Side-chain replacements in a minibinder against a DUF1326 domain-containing protein

The target, a DUF1326 domain-containing protein: MAPPGKEAENRRGGLCEEAGVMSGTTATVPKWHVTGDWFDTCRCDVPCPCTFAQRPTYGECDGVLAWHIRDGRYGDVSLDGLNVLMLASFVGNVWAGKHSEPYAAVFLDERADSSQREALQMIFGGQAGSWPAQFGAMFGAEMRGMEYAPVEVEVADDLSSWRAVVPGRVEASGDALDGPTTPEGTRVQSVNMPGSETGPGQVVTWGRARRNHADAFGFEWSRDGQSSKHIPFDWTGP

The starting binder, 77 residues long: GLEDFIGPLTERQKAVLKYQFDEYARAQPGLSDEELAELAVREYLKDHGEKVLTSEEEYDLAYDSMFAQFKAFVAAQ

Predicted structure:
Amino acid sequence: MAPPGKEAENRRGGLCEEAGVMSGTTATVPKWHVTGDWFDTCRCDVPCPCTFAQRPTYGECDGVLAWHIRDGRYGDVSLDGLNVLMLASFVGNVWAGKHSEPYAAVFLDERADSSQREALQMIFGGQAGSWPAQFGAMFGAEMRGMEYAPVEVEVADDLSSWRAVVPGRVEASGDALDGPTTPEGTRVQSVNMPGSETGPGQVVTWGRARRNHADAFGFEWSRDGQSSKHIPFDWTGP
Amino acid sequence: GLEDFIGPLTERQKAVLKYQFDEYARAQPGLSDEELAELAVREYLKDHGEKVLTSEEEYDLAYDSMFAQFKAFVAAQ
Repeated sequence: MAPPGKEAENRRGGLCEEAGVMSGTTATVPKWHVTGDWFDTCRCDVPCPCTFAQRPTYGECDGVLAWHIRDGRYGDVSLDGLNVLMLASFVGNVWAGKHSEPYAAVFLDERADSSQREALQMIFGGQAGSWPAQFGAMFGAEMRGMEYAPVEVEVADDLSSWRAVVPGRVEASGDALDGPTTPEGTRVQSVNMPGSETGPGQVVTWGRARRNHADAFGFEWSRDGQSSKHIPFDWTGP
Repeated sequence: GLEDFIGPLTERQKAVLKYQFDEYARAQPGLSDEELAELAVREYLKDHGEKVLTSEEEYDLAYDSMFAQFKAFVAAQ
């Protein structure tokens, strides 16, 4: 199945359909829809300036990005309950398009069967349109690798905390922020942020990372106490 | 440690410094390249050296090394 055309697919310098091979059928990305929970743990001080489309606290950033699919469909393939995790780093202001050295690597849920693996690679690889393709084009990462692994992602229903693990490789967790004027049981939130990793119009719940650890694909860091946030995602494509 | 700031600038260090240089150039267009390079290096050391450089002597060594190298890098662009 050839991926559908997308403006931003070409992080690797322009993929072409096979030369000289007749495309006897229209190989297209089927209709798909995924909803779920995303969170990050990053290097910036709380609250992450990147989410405000401003320079990172330290001029550069690295972090863990985690997705839990609550409900998903790629054509007839269910993606319910599958997890994805990305490690990323960059210099400068991503949301202003003034960044450099964008590196990433991806862990895909090893529980996925062959059809689910195709769907995850298409969607999160930016080959299936919608927000992931737009984000991928904007970030422009040099990919360090992609691997199937035991990816665990848990987000509390009340958004009090979130956690992701790839055993021996990645550990990321955060707790929702609070303070003297935060009513008990409520969350520090913002909307329509100019730097949202899951796309426009979503509510950001702000947190503080309890853990931000990576040792994979040449990424290596271990931090605590810095910025974390949760954003739901709701994507339809191609 | 101090060794991270007095050795040859890494590609990542050059990228962060250049980003800061360009931001200062946009914000203060009347500054010379040398003045902009000074600002970029000082911000870098504030951001990355504060918990590592434990004395004025260490700071001065880091600054002198990074500034000389970054100034040369800018001049070669």

The site combines target loops, carrying Arg43, Arg55, Tyr58 and Gly59, with strands carrying Glu60, Val91, Lys98 and Tyr103; Glu101 lies in another loop. The binder faces this partly charged surface with its second and third helices. All structures and binding effects described here are computed predictions, not experimental measurements.

1. The first candidate changes binder valine 16 to isoleucine. On helix 2, Val16 rests against target Gly59, Glu60 and Val91. Predicted affinity decreases, and the start remains the running best. No reliable bound structure emerges, so crowding by the extra carbon is only a possible explanation.

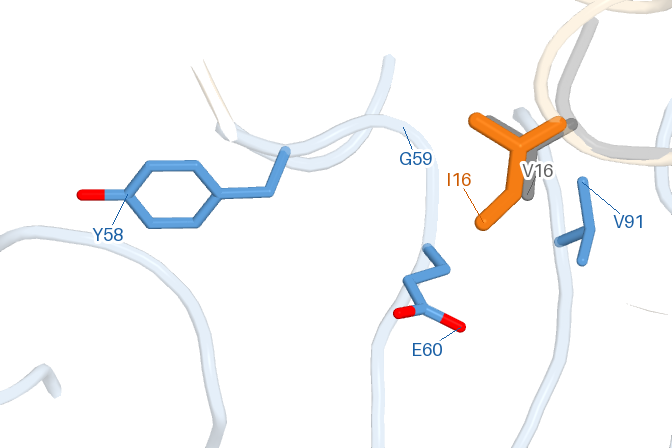
Valine 16 (gray) to isoleucine (orange), with target Tyr58, Gly59, Glu60 and Val91 in blue. These views use one predicted model apiece and draw its polar contacts as dashes; the text counts only contacts that most of the models share.

2. On helix 3, the replacement is histidine 48 to phenylalanine. His48 lies against target Tyr58 and hydrogen-bonds to Glu60. The change is predicted to destabilize the complex greatly and is dropped. The binder's placement becomes uncertain, perhaps because phenylalanine lacks the ring nitrogens that let histidine form hydrogen bonds.

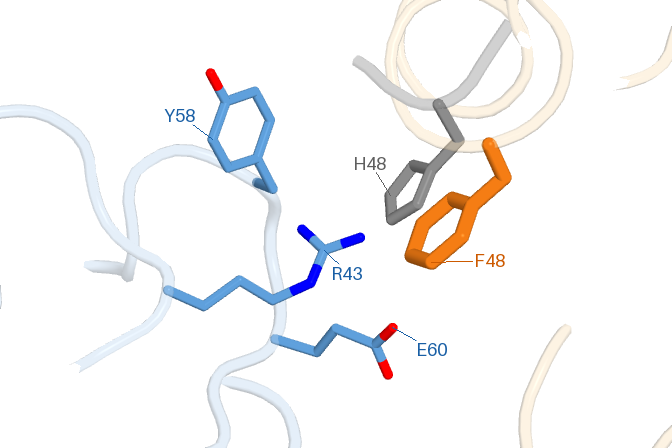
Histidine 48 to phenylalanine, with target Arg43, Tyr58 and Glu60.

3. Next comes aspartate 47 to glutamate, at a helix 3 position touching target Tyr58. Predicted affinity decreases, so Asp47 stays. The new contacts cannot be assigned, but because the charge is unchanged, side-chain length probably matters.

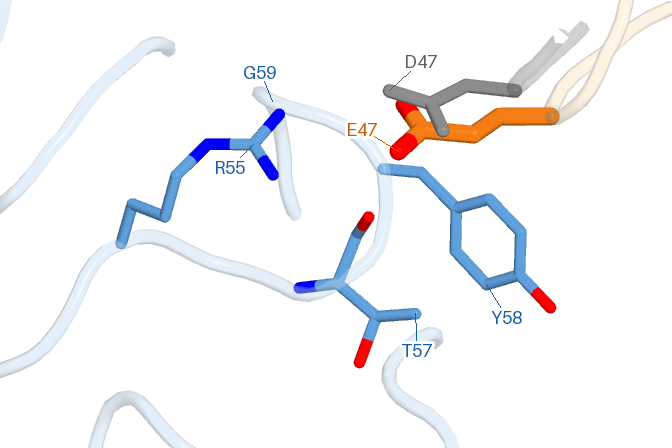
Aspartate 47 to glutamate, with target Arg55, Thr57, Tyr58 and Gly59.

4. This candidate changes glutamate 23 to asparagine on helix 2, where Glu23 forms a salt bridge with target Lys98. Predicted affinity decreases sharply, and the glutamate is retained. There is no dependable structure to inspect, though a shorter, neutral side chain would be expected to forfeit the charge pairing.

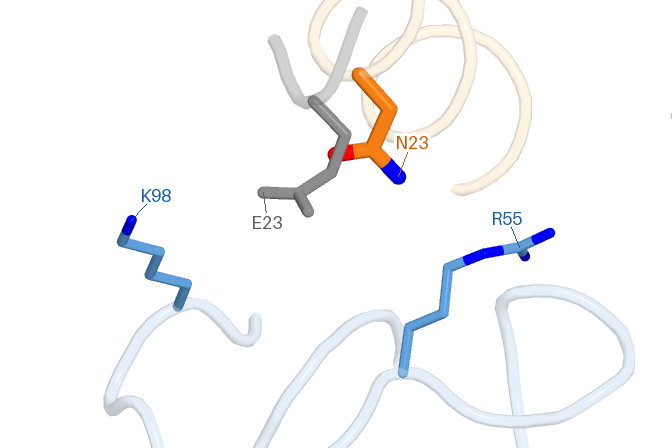
Glutamate 23 to asparagine, with target Arg55 and Lys98.

5. Glutamate 43 to tyrosine alters a helix 3 residue that makes a salt bridge with target Arg55. The replacement is predicted to destabilize the complex severely, leaving the start as the running best. How this candidate would sit is unclear; lost charge, the bulky ring or both could be responsible.

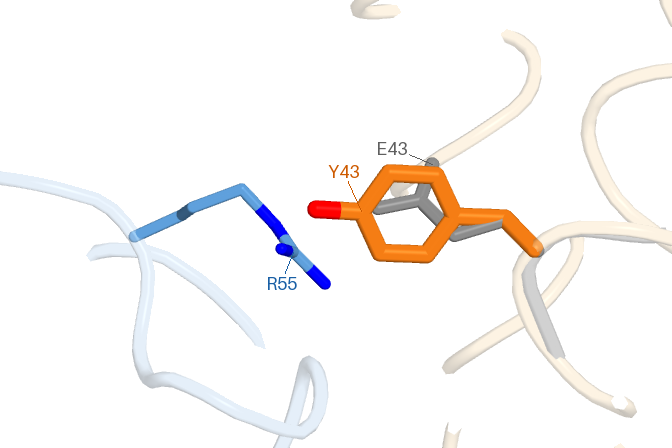
Glutamate 43 to tyrosine, overlaid on the earlier design's pose, with target Arg55.

6. On helix 2, glutamate 11 to lysine reverses the charge of a residue that only grazes target Glu101. Predicted affinity increases, and this candidate becomes the running best. Lys11 lies against Glu101 and hydrogen-bonds to target Tyr103. It probably helps both by adding contact and by removing a negative charge beside an acidic target residue.

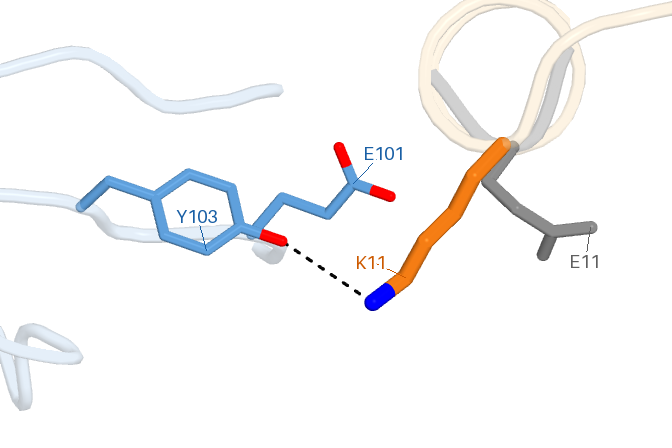
Glutamate 11 to lysine, with target Glu101 and Tyr103.

7. At the same position, lysine 11 to aspartate replaces the side chain contacting target Glu101 and Tyr103. This is predicted to destabilize the complex, so Lys11 carries forward. Asp11 scarcely reaches Glu101 and makes no bond to Tyr103, supporting the idea that an acid suits this spot poorly.

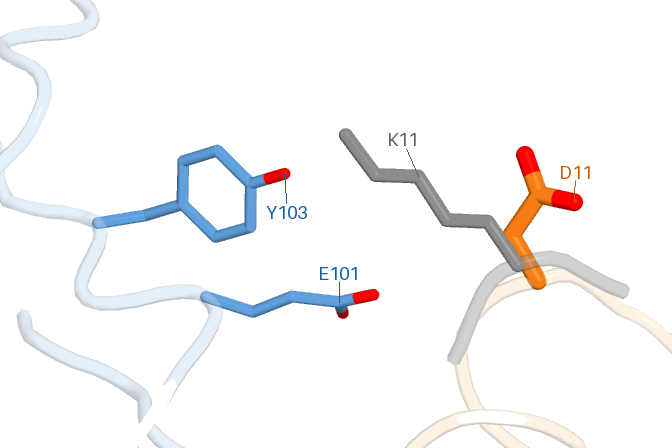
Lysine 11 to aspartate, with target Glu101 and Tyr103.

8. Glutamine 20 to asparagine shortens a helix 2 residue in marginal contact with target Arg55 and Tyr58. Predicted affinity increases greatly, and Asn20 joins Lys11 in the running best. Asn20 hydrogen-bonds to Arg55, suggesting that the shorter chain positions its amide better. Binder Glu43 also settles against Arg55, while His48 trades its Tyr58 contact and Glu60 hydrogen bond for packing against Glu60.

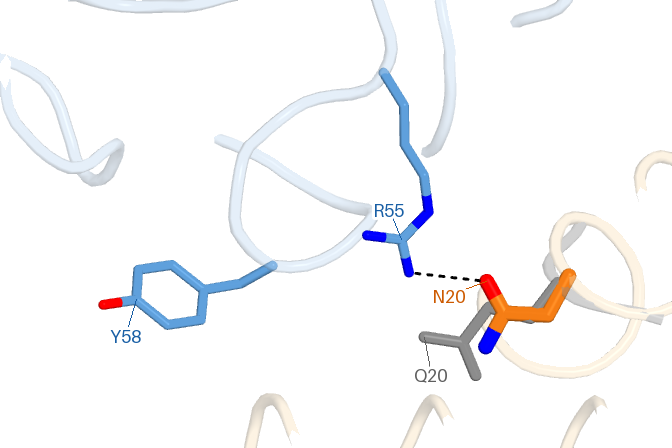
Glutamine 20 to asparagine, with target Arg55 and Tyr58.

9. The next replacement is arginine 12 to asparagine, on helix 2. Arg12 forms salt bridges with target Glu60 and Glu101, leans on Glu60 and Val91, and hydrogen-bonds to Ser89 and the Glu101 backbone. Predicted affinity decreases steeply, and Arg12 stays. The candidate has no trustworthy placement, plausibly because a short, neutral amide cannot span two acids as arginine does.

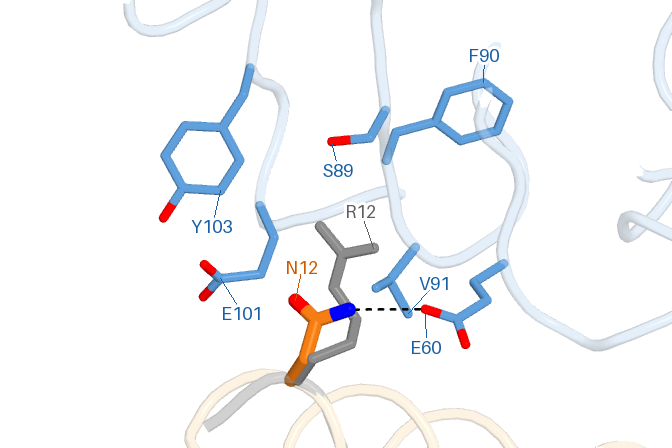
Arginine 12 to asparagine, with target residues including Glu60, Ser89, Val91 and Glu101.

10. Valine 16 to methionine revisits the binder residue nestled against target Gly59, Glu60 and Val91. It is predicted to destabilize the complex and is not kept. Met16 holds Glu60 and Val91 but loses Gly59. Binder Arg12 stops packing against Glu60 while gaining contacts with target Phe90, and Lys11 gains a salt bridge to Glu101. Together with the isoleucine result, this suggests a space better suited to compact valine.

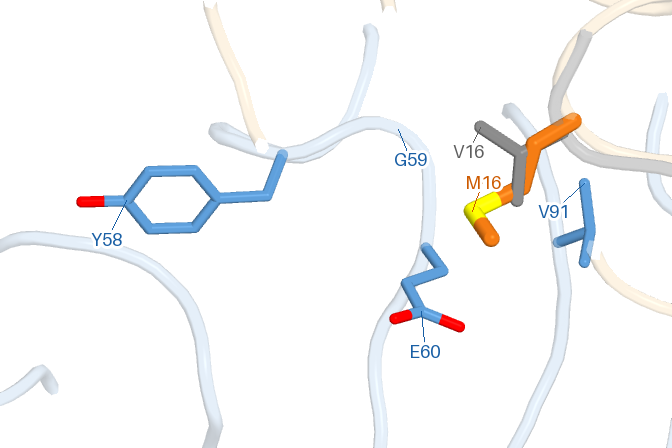
Valine 16 to methionine, with target Tyr58, Gly59, Glu60 and Val91.

11. This candidate changes histidine 48 to tyrosine. In the running best, His48 hydrogen-bonds to target Arg43 and the Tyr58 backbone and sits against Glu60. A large decrease in predicted affinity follows, so histidine remains. The new arrangement is unresolved, but tyrosine, like phenylalanine, may be too large and unable to reproduce histidine's hydrogen bonds.

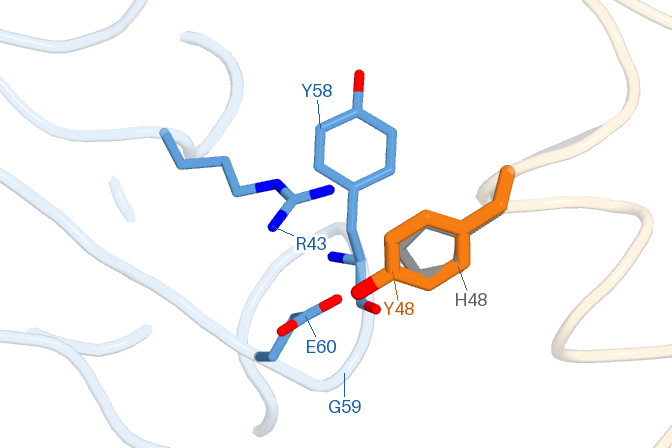
Histidine 48 to tyrosine, overlaid on the earlier design's pose, with target Arg43, Tyr58, Gly59 and Glu60.

12. Two replacements come together: arginine 26 to glutamine and aspartate 47 to isoleucine. Arg26, on helix 2, holds a positive charge near target Lys98; Asp47 now forms a salt bridge with target Arg55 and touches Tyr58. The pair is predicted to destabilize the complex strongly, and neither is kept. Gln26 hydrogen-bonds to Lys98, and Ile47 retains only the Tyr58 contact. Binder Val16 loses its packing with Gly59, Glu43 its packing with Arg55, and His48 its bond to Arg43. The missing salt bridge is a plausible cause, but the two replacements cannot be judged separately.

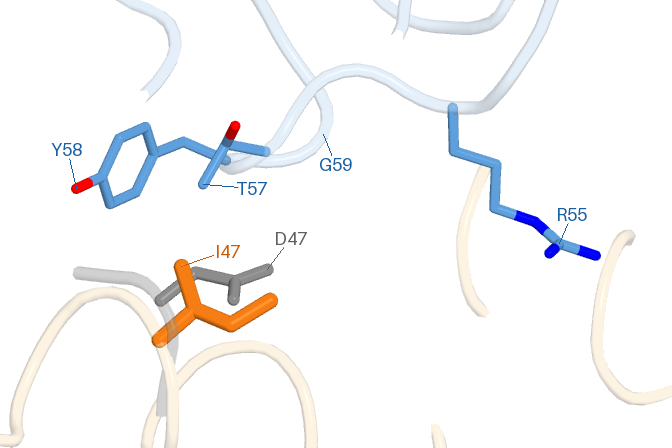
Aspartate 47 to isoleucine, with target Arg55, Thr57, Tyr58 and Gly59.

13. Another candidate pairs arginine 26 to glutamate with glutamate 43 to glutamine. Arg26 sits near the like-charged target Lys98, while Glu43 lies against target Arg55 in a salt bridge. Predicted affinity increases, and both enter the running best. Glu26 forms a salt bridge with Lys98, Gln43 stays against Arg55 without the charge pairing, and binder Tyr19 gains contact with target Gly59. Turning repulsion into attraction may outweigh the lost bridge, although neither replacement is tested alone.

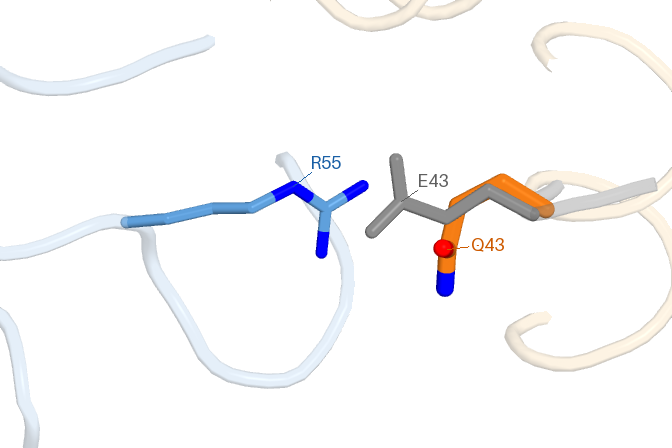
Glutamate 43 to glutamine, with target Arg55.

14. Aspartate 47 to asparagine neutralizes the binder residue that pairs with target Arg55 and rests on Tyr58. Predicted affinity decreases, leaving the running best unchanged. Asn47 keeps Tyr58 but loses the salt bridge, and binder Gln43 slips off Arg55, amid other gains and losses. Since the two side chains are similar in size, charge is probably what counts.

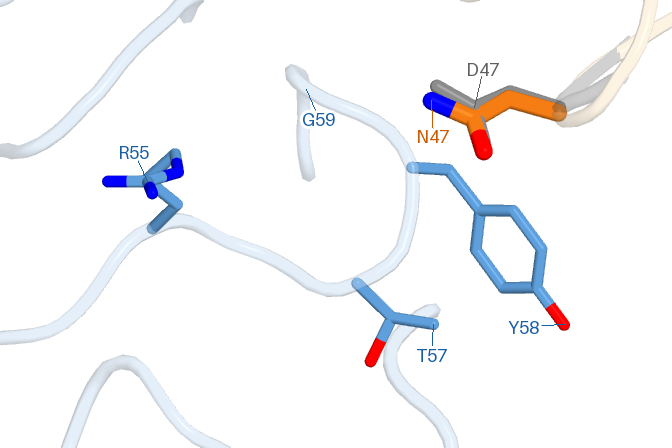
Aspartate 47 to asparagine, with target Arg55, Thr57, Tyr58 and Gly59.

15. Glutamate 26 to proline accompanies aspartate 47 to lysine. Glu26 pairs with target Lys98, and Asp47 pairs with target Arg55 while touching Tyr58. The combination is predicted to destabilize the complex and is set aside. Pro26 makes no lasting target contact, Lys47 keeps only Tyr58, and binder Glu23 also loses its bridge to Lys98. Proline may disturb the helix and lysine may repel Arg55, but their shares are unknown.

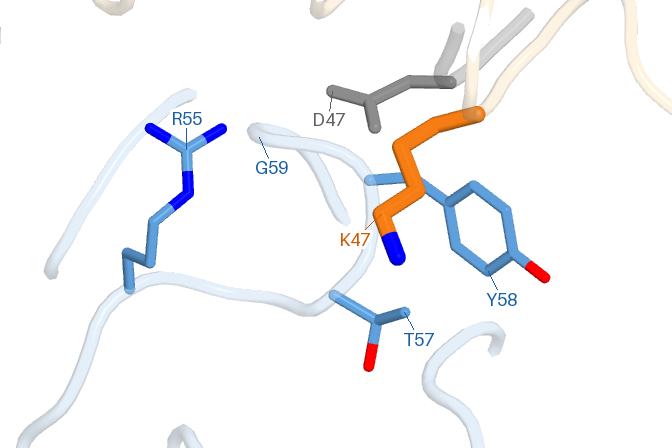
Aspartate 47 to lysine, with target Arg55, Thr57, Tyr58 and Gly59.

The best design overall is candidate 13, with a confidently modelled interface and a large increase in predicted affinity over the start. It carries glutamate 11 to lysine, glutamine 20 to asparagine, arginine 26 to glutamate and glutamate 43 to glutamine.

Its sequence: GLEDFIGPLTKRQKAVLKYNFDEYAEAQPGLSDEELAELAVRQYLKDHGEKVLTSEEEYDLAYDSMFAQFKAFVAAQ

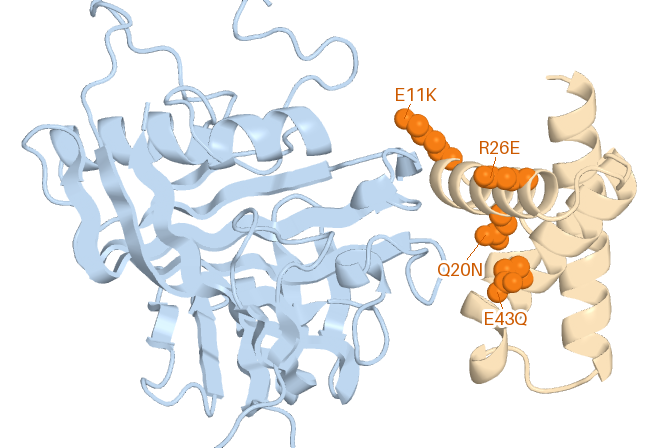
The final complex, with the target pale blue, the binder pale orange and side chains that differ from the start as orange spheres.

Against this target, the predictions favor a binder that complements each local charge. Helix 2 wants Lys11 beside target Glu101 and Arg12 spanning Glu60 and Glu101, then acidic Glu23 and Glu26 facing target Lys98. Between them, small Ala15 and Val16 cover target Val91, Tyr19 lies across the loops, and the short amide of Asn20 bonds to target Arg55. On helix 3, the predictions favor a short acid at 47 for Arg55 and histidine at 48 for target Arg43, Tyr58 and Glu60. Glutamine serves at 43, at least alongside Glu26.

The changes predicted to cost affinity, and so best avoided, are acids at binder position 11, larger side chains at 16, short neutral amides at 12 or 23, tyrosine at 43, six-membered aromatic rings at 48, and lengthening or neutralizing Asp47.